Substitutions in a minibinder against an Amycolatopsis DUF5753 protein

The target is a DUF5753 domain-containing protein from an unclassified Amycolatopsis.

Target sequence: MLELARNAHEPNWLEAPHSLPAVVECERTASSIFVWNPTLLPGPLQIAEYTRPILETPPTPEIEQQLMIRLGRQEVLTRRNPSPYTAILGEAALRQGIGGAGGMIAQLRHLLVMARKNHVTLRVLPSGIGWHPGLVGPFTVFDFEDLPSIVSVEHHRGSAYLYDEGYVAGYKAAAKIVLNLAMSEQESLALIAEVITELEATQ

Starting binder sequence: MTVDKTMAGFNKVIYELSKTDEQPAAGMRVFLRQRLVHRDAKHAGKNPTPREFYEAVAALLDPDDRKVLELIYRVFLEHLAQ

Predicted structure:
Amino acid sequence: MLELARNAHEPNWLEAPHSLPAVVECERTASSIFVWNPTLLPGPLQIAEYTRPILETPPTPEIEQQLMIRLGRQEVLTRRNPSPYTAILGEAALRQGIGGAGGMIAQLRHLLVMARKNHVTLRVLPSGIGWHPGLVGPFTVFDFEDLPSIVSVEHHRGSAYLYDEGYVAGYKAAAKIVLNLAMSEQESLALIAEVITELEATQ
Amino acid sequence: MTVDKTMAGFNKVIYELSKTDEQPAAGMRVFLRQRLVHRDAKHAGKNPTPREFYEAVAALLDPDDRKVLELIYRVFLEHLAQ
């Protein structure tokens, strides 16, 4: 009782402002990465046509410099000896129309290209299947070879990097549930191709 | 002082440094390593002093990152009594 109340007084996470170097350092150092995002595509999978509209609203100072820096996150997937990268995407993330129909088509085609890489696992969790813990919001689990795991959670004012073993275990349990509910890789790529066809029909 | 309070204090300095022209990547590298020291202390039921914590983290870092850790420690000490 008293020990639990005392522990509630100290934050068990690191706050970082919208500090891109912090997330890039985690991505570079991790031995494996698991991303769940119900509504948006993760940074390492983004192309310029997708990322630019995000930087425009609200307007980002030095947008061209920030765009180049953000596109540099693709290196986590293309560098020498890349770490395993698993992305579970909500179906809604495929349908946001970010960058307009043309930009979204280009982005979805990029997902199909990246999914061919041996270290990239891309799966889609279909909408409308009822409750699961992924509905609370996006998160990333970073595993390291010789360091404790962390979980990052983005919010409007920055990111929280959770290191408490209980919190991390809870998110890892949620990640397993999300992964189990996701479509197979083959089914996921087929859905992405179907969304591309749908968007092409509207142009 | 508990290791939780030491870790939280170092984290507050890392956060403040990340808002400036300081090397936020180095701050994150310090954070990643100090979590090992923190975990090991918790598992052992120990509360290293802030100096002992600093020294254990320094042993896990490259020389350039140790300079950032030294800055974190100095700022932490300056605000410890406040």
């Amino acid at each position: 009782m008293l020990e639990l109340a005392r522990n509630a007084h100290e934050p068990n996470w690191l706050e970082a402002p919208h500090s891109l170097p912090a997330v890039v350092e985690c991505e570079r150092t991790a031995s494996s990465i698991f991303v769940w995002n119900p509504t948006l595509l993760p940074g390492p999978l983004q192309i310029a046509e997708y990322t630019r509209p995000i930087l425009e609203t609200p307007p980002t100072p030095e947008i061209e410099q920030q765009l180049m820096i953000r596109l540099g996150r693709q290196e986590v997937l293309t560098r020498r000896n890349p770490s395993p990268y698993t992305a579970i995407l909500g179906e809604a993330a495929l349908r946001q129309g970010i960058g307009g129909a043309g930009g979204m088509i280009a982005q979805l085609r990029h997902l199909l290209v990246m999914a061919r890489k041996n270290h990239v696992t891309l799966r889609v969790l279909p909408s409308g299947i009822g409750w699961h813990p992924g509905l609370v919001g996006p998160f990333t689990v970073f595993d390291f070879e010789d360091l404790p795991s962390i979980v990052s959670v983005e919010h409007h004012r920055g990111s929280a990097y959770l290191y408490d073993e209980g919190y991390v275990a809870g998110y890892k349990a949620a990640a397993k549930i999300v992964l189990n509910l996701a479509m197979s890789e083959q089914e996921s790529l087929a859905l992405i191709a179907e969304v591309i066809t749908e968007l092409e029909a509207t142009q | 002082m508990t290791v939780d309070k030491t870790m939280a204090g170092f984290n507050k300095v890392i956060y403040e440094l990340s808002k400036t022209d300081e090397q936020p990547a180095a701050g994150m590298r310090v954070f990643l390593r100090q979590r090992l020291v923190h975990r090991d202390a918790k598992h052992a039921g120990k509360n290293p002093t802030p100096r002992e914590f600093y020294e254990a983290v320094a042993a896990l870092l490259d020389p350039d990152d140790r300079k950032v850790l030294e800055l974190i420690y100095r700022v932490f000490l300056e605000h410890l009594a406040q």

All structures are computed models, and all effects on binding are predicted from them rather than measured.

The first candidate makes the substitutions K19I and R35Y in the starting binder, which serves as the initial baseline. Predicted affinity is far lower. In the baseline, binder R35 on helix 2 hydrogen-bonds to the backbone of target P148 and S149 and lies against P148, I150 and Y163, while the binder's loop residue K19 only grazes target P17. The candidate cannot be placed reliably on the target. A rigid ring may fit poorly at position 35, although K19I could also contribute.

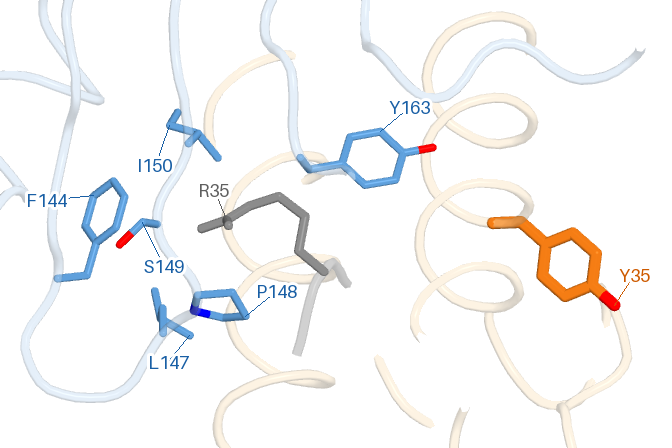
R35Y laid onto the earlier pose near target P148, S149, I150 and Y163, with the old side chain gray, the new one orange and target residues blue. Each close-up shows one of several predicted models, with close polar atoms joined by dashes; the text counts only contacts that most of the models share.

Combining R35M with L36K gives higher predicted affinity, and this candidate becomes the baseline. Binder M35 gives up the arginine's hydrogen bonds but still meets target P148, I150 and Y163. Binder K36 keeps the leucine's contact with target L147 and loses that with P148. An uncharged residue at position 35 plausibly suits this largely nonpolar patch, though neither substitution is tested alone.

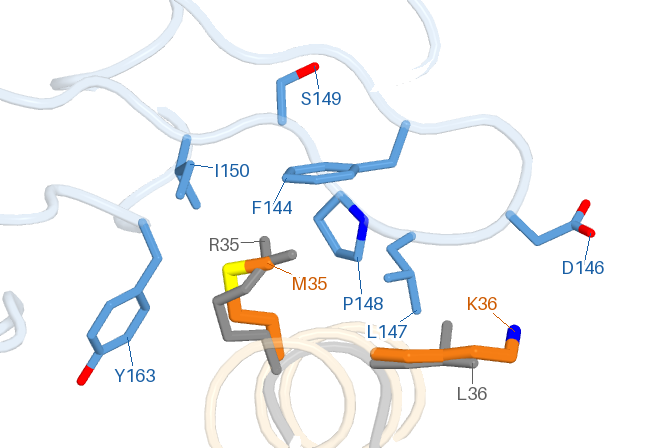
R35M and L36K beside target L147, P148, I150 and Y163.

D21P and P24A alter the start of helix 2. Predicted affinity is higher, and both are carried forward. Binder D21 has no stable partner, whereas the new proline lightly touches the target's own P21. Binder A24 retains contact with target P21 and adds H18, which also gains a hydrogen bond to the backbone of binder K19. Some contacts with target A16 and P17 are lost. Moving the proline to the beginning of the helix may let the neighboring loop settle differently.

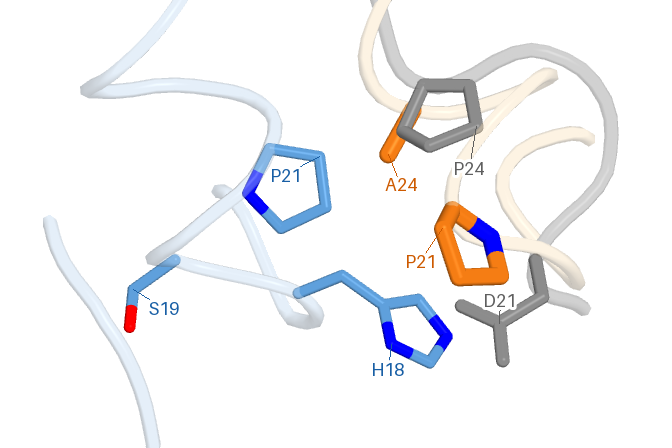
P24A and D21P near target H18, S19 and P21.

With S18D and A24E, predicted affinity is about the same, so the baseline stands. Binder D18 hydrogen-bonds to target H18, as the serine's backbone does, and touches P17. Binder E24 reaches further than alanine, bonding to target H18 and the backbone of S19 and A22. Meanwhile, binder K19 loses its bond to target H18, and binder K5 leaves target E10. These losses, or the cost of removing water from carboxylates, may offset the new bonds.

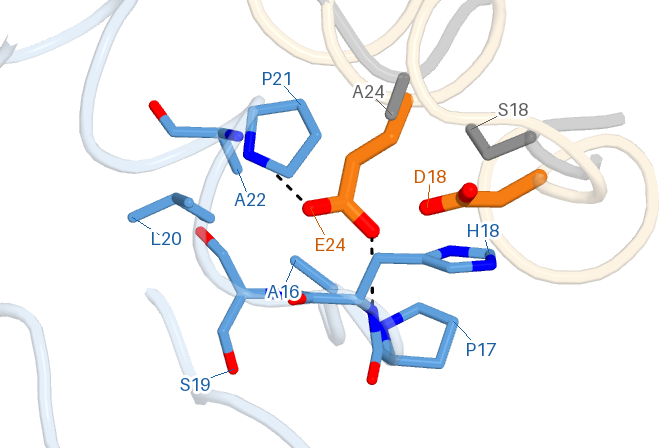
A24E and S18D along the target segment from A16 to A22.

The next candidate carries R29E, F31L and H43M, all in helix 2, and its predicted affinity is much lower. In the baseline, binder R29 forms a salt bridge with target E25, binder F31 sits among target L14, I150, Y161 and Y163, and binder H43 hydrogen-bonds to target E165. No dependable bound model emerges for the candidate. Repulsion from target E25, an underfilled hydrophobic site and a missing hydrogen bond are all possible causes.

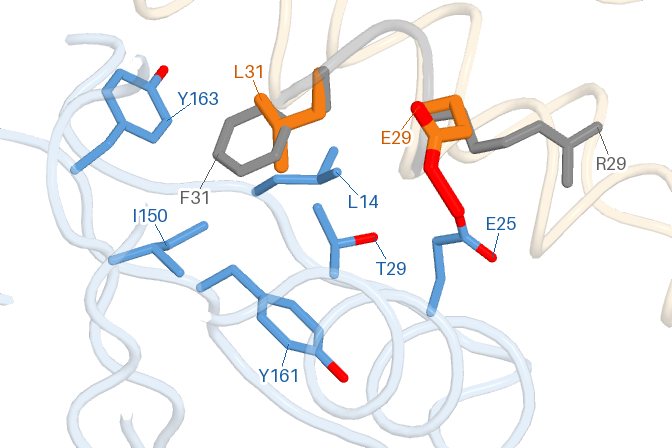
F31L and R29E with target L14, E25, I150, Y161 and Y163.

K5E, Y15K and R39Q together leave predicted affinity essentially unchanged and are not adopted. On helix 1, binder position 5 shifts from target E10 to N7, and binder K15 preserves the tyrosine's contacts with target E15 and P17. On helix 2, binder Q39 stays against target P148, replaces the arginine's salt bridge to E165 with a hydrogen bond, and drops its bond to the Y163 backbone. The salt bridge appears dispensable in this combination.

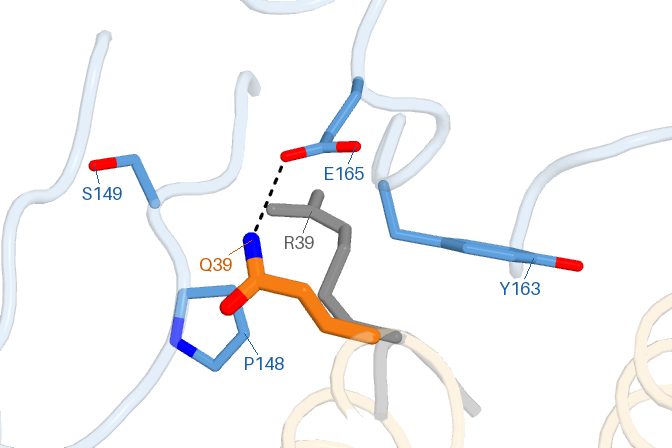
R39Q near target P148, Y163 and E165.

For M7V with R39M, predicted affinity is lower than the baseline's. Binder position 7, on helix 1, touches target Y163 with either side chain. Binder M39 keeps contact with target P148 but cannot make the arginine's polar bonds to Y163 and E165. A nonpolar side chain near that glutamate may be unfavorable, or valine may weaken helix 1; the pair does not distinguish these explanations.

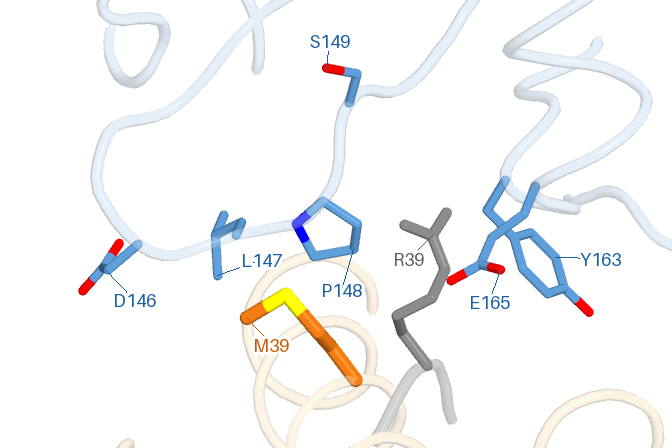
R39M beside target P148, Y163 and E165.

N11M in helix 1 and T20L in the following loop yield far lower predicted affinity. Binder N11 rests on target L14 and hydrogen-bonds to Y163, whereas methionine contacts W13, L14 and Y163 without that bond. Binder L20 loses the threonine's faint contact with target H18. Elsewhere, binder F31 separates from target I150, and binder K19 no longer bonds to target H18, suggesting that the larger side chains disturb the surrounding fit.

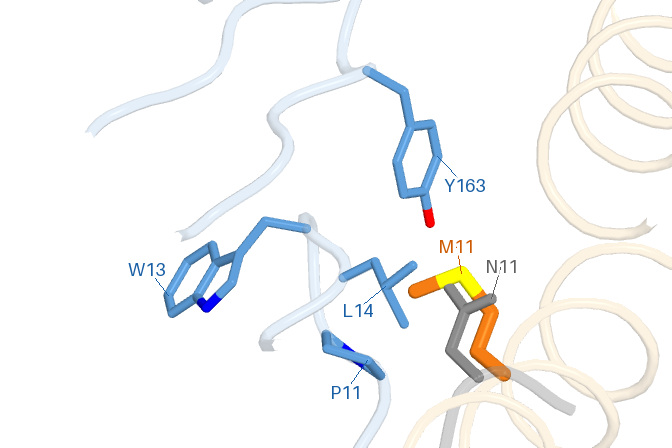
N11M among target P11, W13, L14 and Y163.

When L32P, M35A and K36R are combined, predicted affinity is little changed, and the baseline is retained. Binder P32 touches target I150 in place of the leucine's T29 and F144, and binder A35 only brushes target P148 and Y163. Binder R36 adds contact with target P148 and a hydrogen bond to the D146 backbone, while binder R29 loses its salt bridge. Proline usually strains the middle of a helix, so the other substitutions may be compensating.

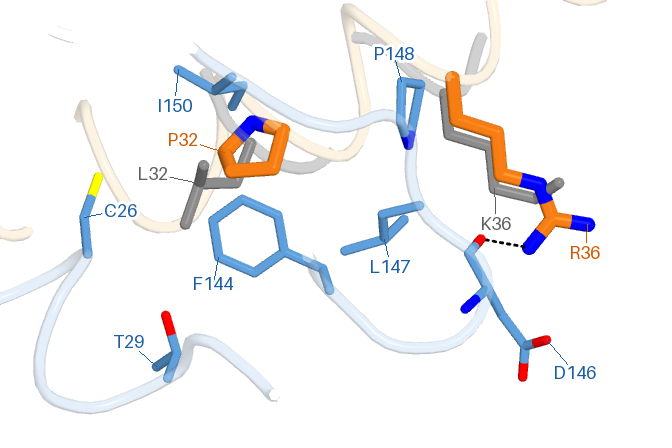
L32P and K36R with target T29, F144, D146, L147, P148 and I150.

Another candidate joins K5E, M35S and R39S. Its predicted affinity is higher, making it the new baseline. Binder E5 loses the lysine's contact with target E10, and binder S35 only skims the methionine's partners, target P148, I150 and Y163. Binder S39 keeps target P148 but none of the arginine's polar bonds. Binder K36 gains contact with target P148, and binder N11 loses its bond to target Y163. These mostly reduced contacts do not explain the gain, though smaller side chains might let helix 2 seat more comfortably.

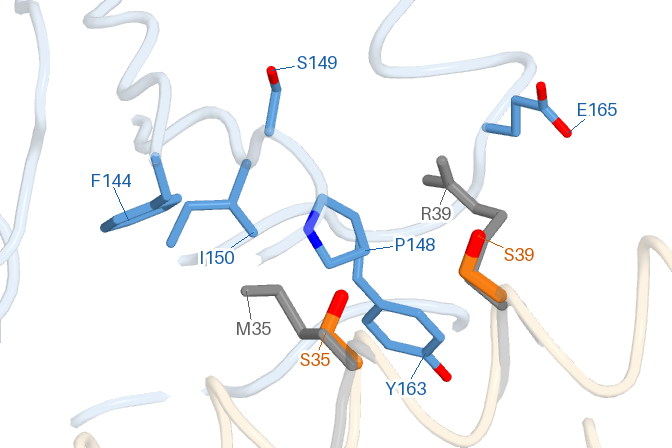
M35S and R39S facing target P148, I150, Y163 and E165.

A24P and S35M restore two earlier residues, and predicted affinity is much lower. Binder P24 lacks the alanine's contact with target H18, and binder P21 parts from target P21. Binder M35 presses more fully than serine against target P148 and I150, while binder K36 loses target P148. Either a second proline near the helix start or renewed bulk at position 35 could shift helix 2.

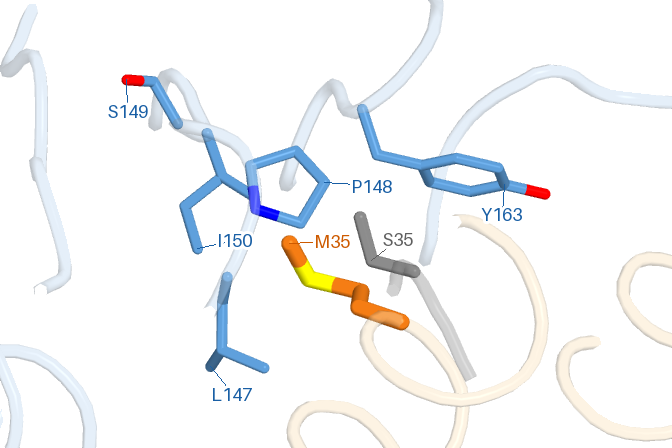
S35M near target P148, I150 and Y163.

The candidate with N11I, S35R and K36R has far lower predicted affinity than the baseline. Binder I11 keeps target L14 and adds Y163. Binder R35 lies against the patch that serine hardly reaches and bonds to the backbone of target S149 and Y163, while binder R36 adds a bond to the backbone of target D146. The added contacts do not account for the result. Crowding, or the cost of partly burying adjacent arginines, may outweigh them.

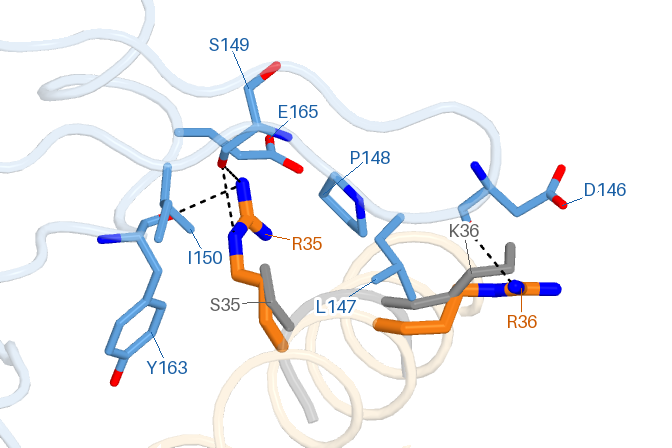
S35R and K36R beside target D146, P148, S149 and Y163.

Introducing E5A, F31I and K36I makes predicted affinity much lower. In the baseline, binder E5 has no lasting target contact, binder F31 occupies the site lined by target L14, I150, Y161 and Y163, and binder K36 lies along target L147 and P148. The candidate's position on the target is uncertain. Isoleucine may be a poor replacement for the aromatic ring, and two added beta-branched residues could also strain helix 2.

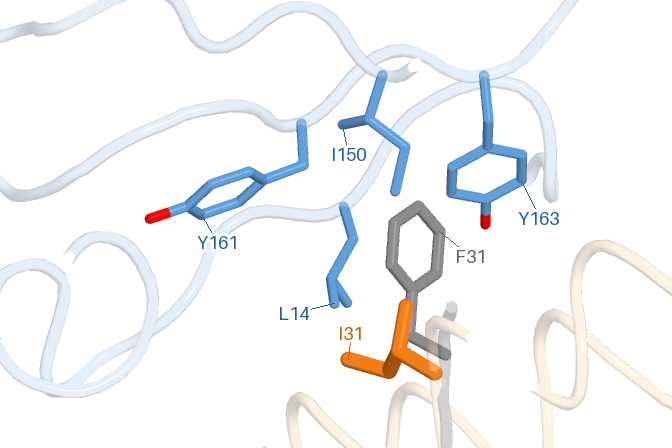
F31I with target L14, I150, Y161 and Y163.

M7I and A8L on helix 1 are next combined with L32D on helix 2. Predicted affinity is far lower. Beforehand, binder M7 touches target Y163, binder A8 touches target E10, and binder L32 covers target T29, F144 and I150. The new contacts are unknown because no convincing complex is obtained. A carboxylate on this mostly hydrophobic surface is a plausible liability, but the helix 1 substitutions may share responsibility.

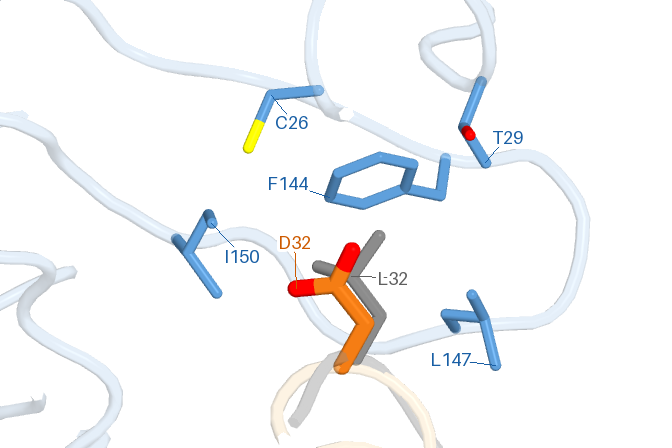
L32D laid onto the earlier pose near target T29, F144 and I150.

Pairing R29H with K36M results in sharply lower predicted affinity. Binder H29 hydrogen-bonds to target E25, replacing the arginine's packing and salt bridge. Binder M36 meets target L147 and P148 just as lysine does. Both substitutions remove positive charge facing an acidic target, which may matter, although the earlier candidate containing L32P loses the same salt bridge without a net penalty.

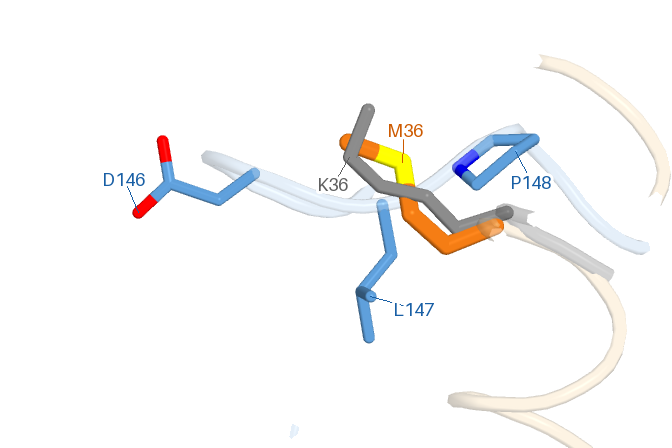
K36M next to target D146, L147 and P148.

F31Y and L32F enlarge two neighboring side chains and give much lower predicted affinity. Binder Y31 keeps target L14 and Y163, adds W13 and hydrogen-bonds to the Y161 backbone, but no longer nestles against I150 or Y161. Binder F32 spreads beyond the leucine's site to target E25, C26 and L147. Binder M28 loses target C26, and binder K36 and S39 both lose target P148, consistent with extra bulk displacing the helix.

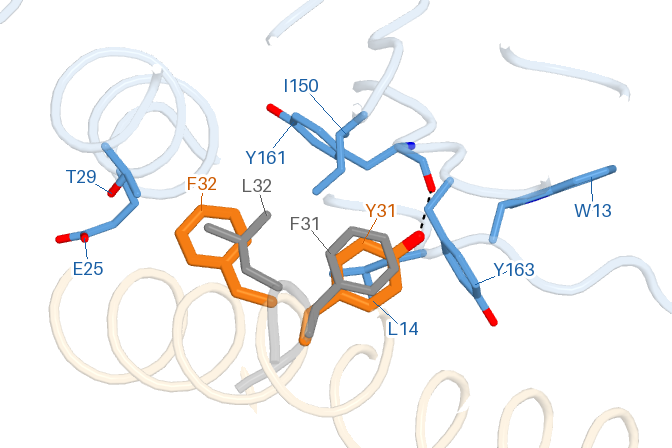
F31Y and L32F among target W13, L14, E25, T29, I150, Y161 and Y163.

With Y15K and H38R, predicted affinity is comparable to that of the baseline, which is kept. Binder K15 holds target E15 but loses the tyrosine's contact with P17. Binder R38 stays against target Y163 and adds salt bridges to D164 and E165, while binder H43 loses its bond to target E165 and binder S39 leaves target P148. The new interactions may simply replace the old ones.

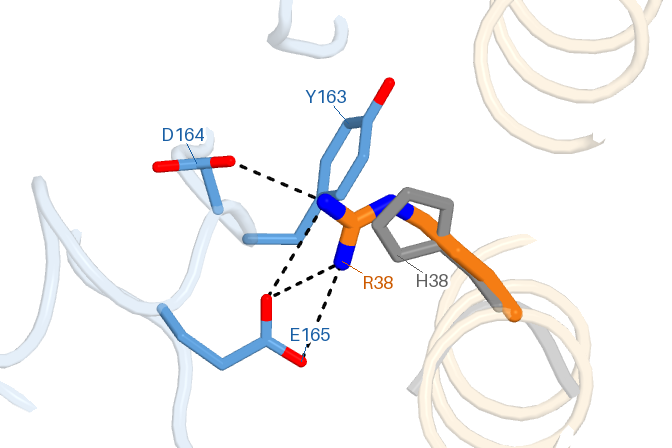
H38R beside target Y163, D164 and E165.

The best design overall is the candidate that introduces K5E, M35S and R39S. It differs from the start by K5E, D21P, P24A, R35S, L36K and R39S, its predicted affinity is far higher, and its interface is modelled with confidence.

Final binder sequence: MTVDETMAGFNKVIYELSKTPEQAAAGMRVFLRQSKVHSDAKHAGKNPTPREFYEAVAALLDPDDRKVLELIYRVFLEHLAQ

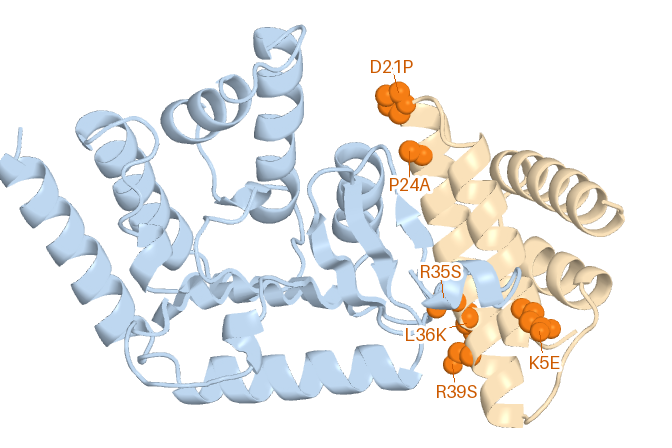
The final complex, with the target pale blue, the binder pale orange and side chains that differ from the start as orange spheres.

The predictions favor a binder whose helix 2 supplies a closely fitted hydrophobic center: M28 against target A22, E25, C26 and Y161, F31 against target L14, I150, Y161 and Y163, and L32 against target T29, F144 and I150. On helix 1, binder M7, N11 and I14 help cover target L14 and Y163. Binder I14 and M28 are never varied, so their importance rests on contacts alone. Around this center, the favored binder has proline at 21 and alanine at 24 near target H18 and P21, arginine at 29 opposite target E25, lysine at 36 along target L147 and P148, and small serines at 35 and 39.

The predictions disfavor candidates that replace binder F31, put aspartate or phenylalanine at 32, make position 11 hydrophobic, return bulk to 35, or remove the positive charges at 29 and 36. Each preference is inferred from combined substitutions. Additional hydrogen bonds and salt bridges at the rim bring no reliable gain in predicted affinity, and appear to matter less than preserving the fit of the hydrophobic center.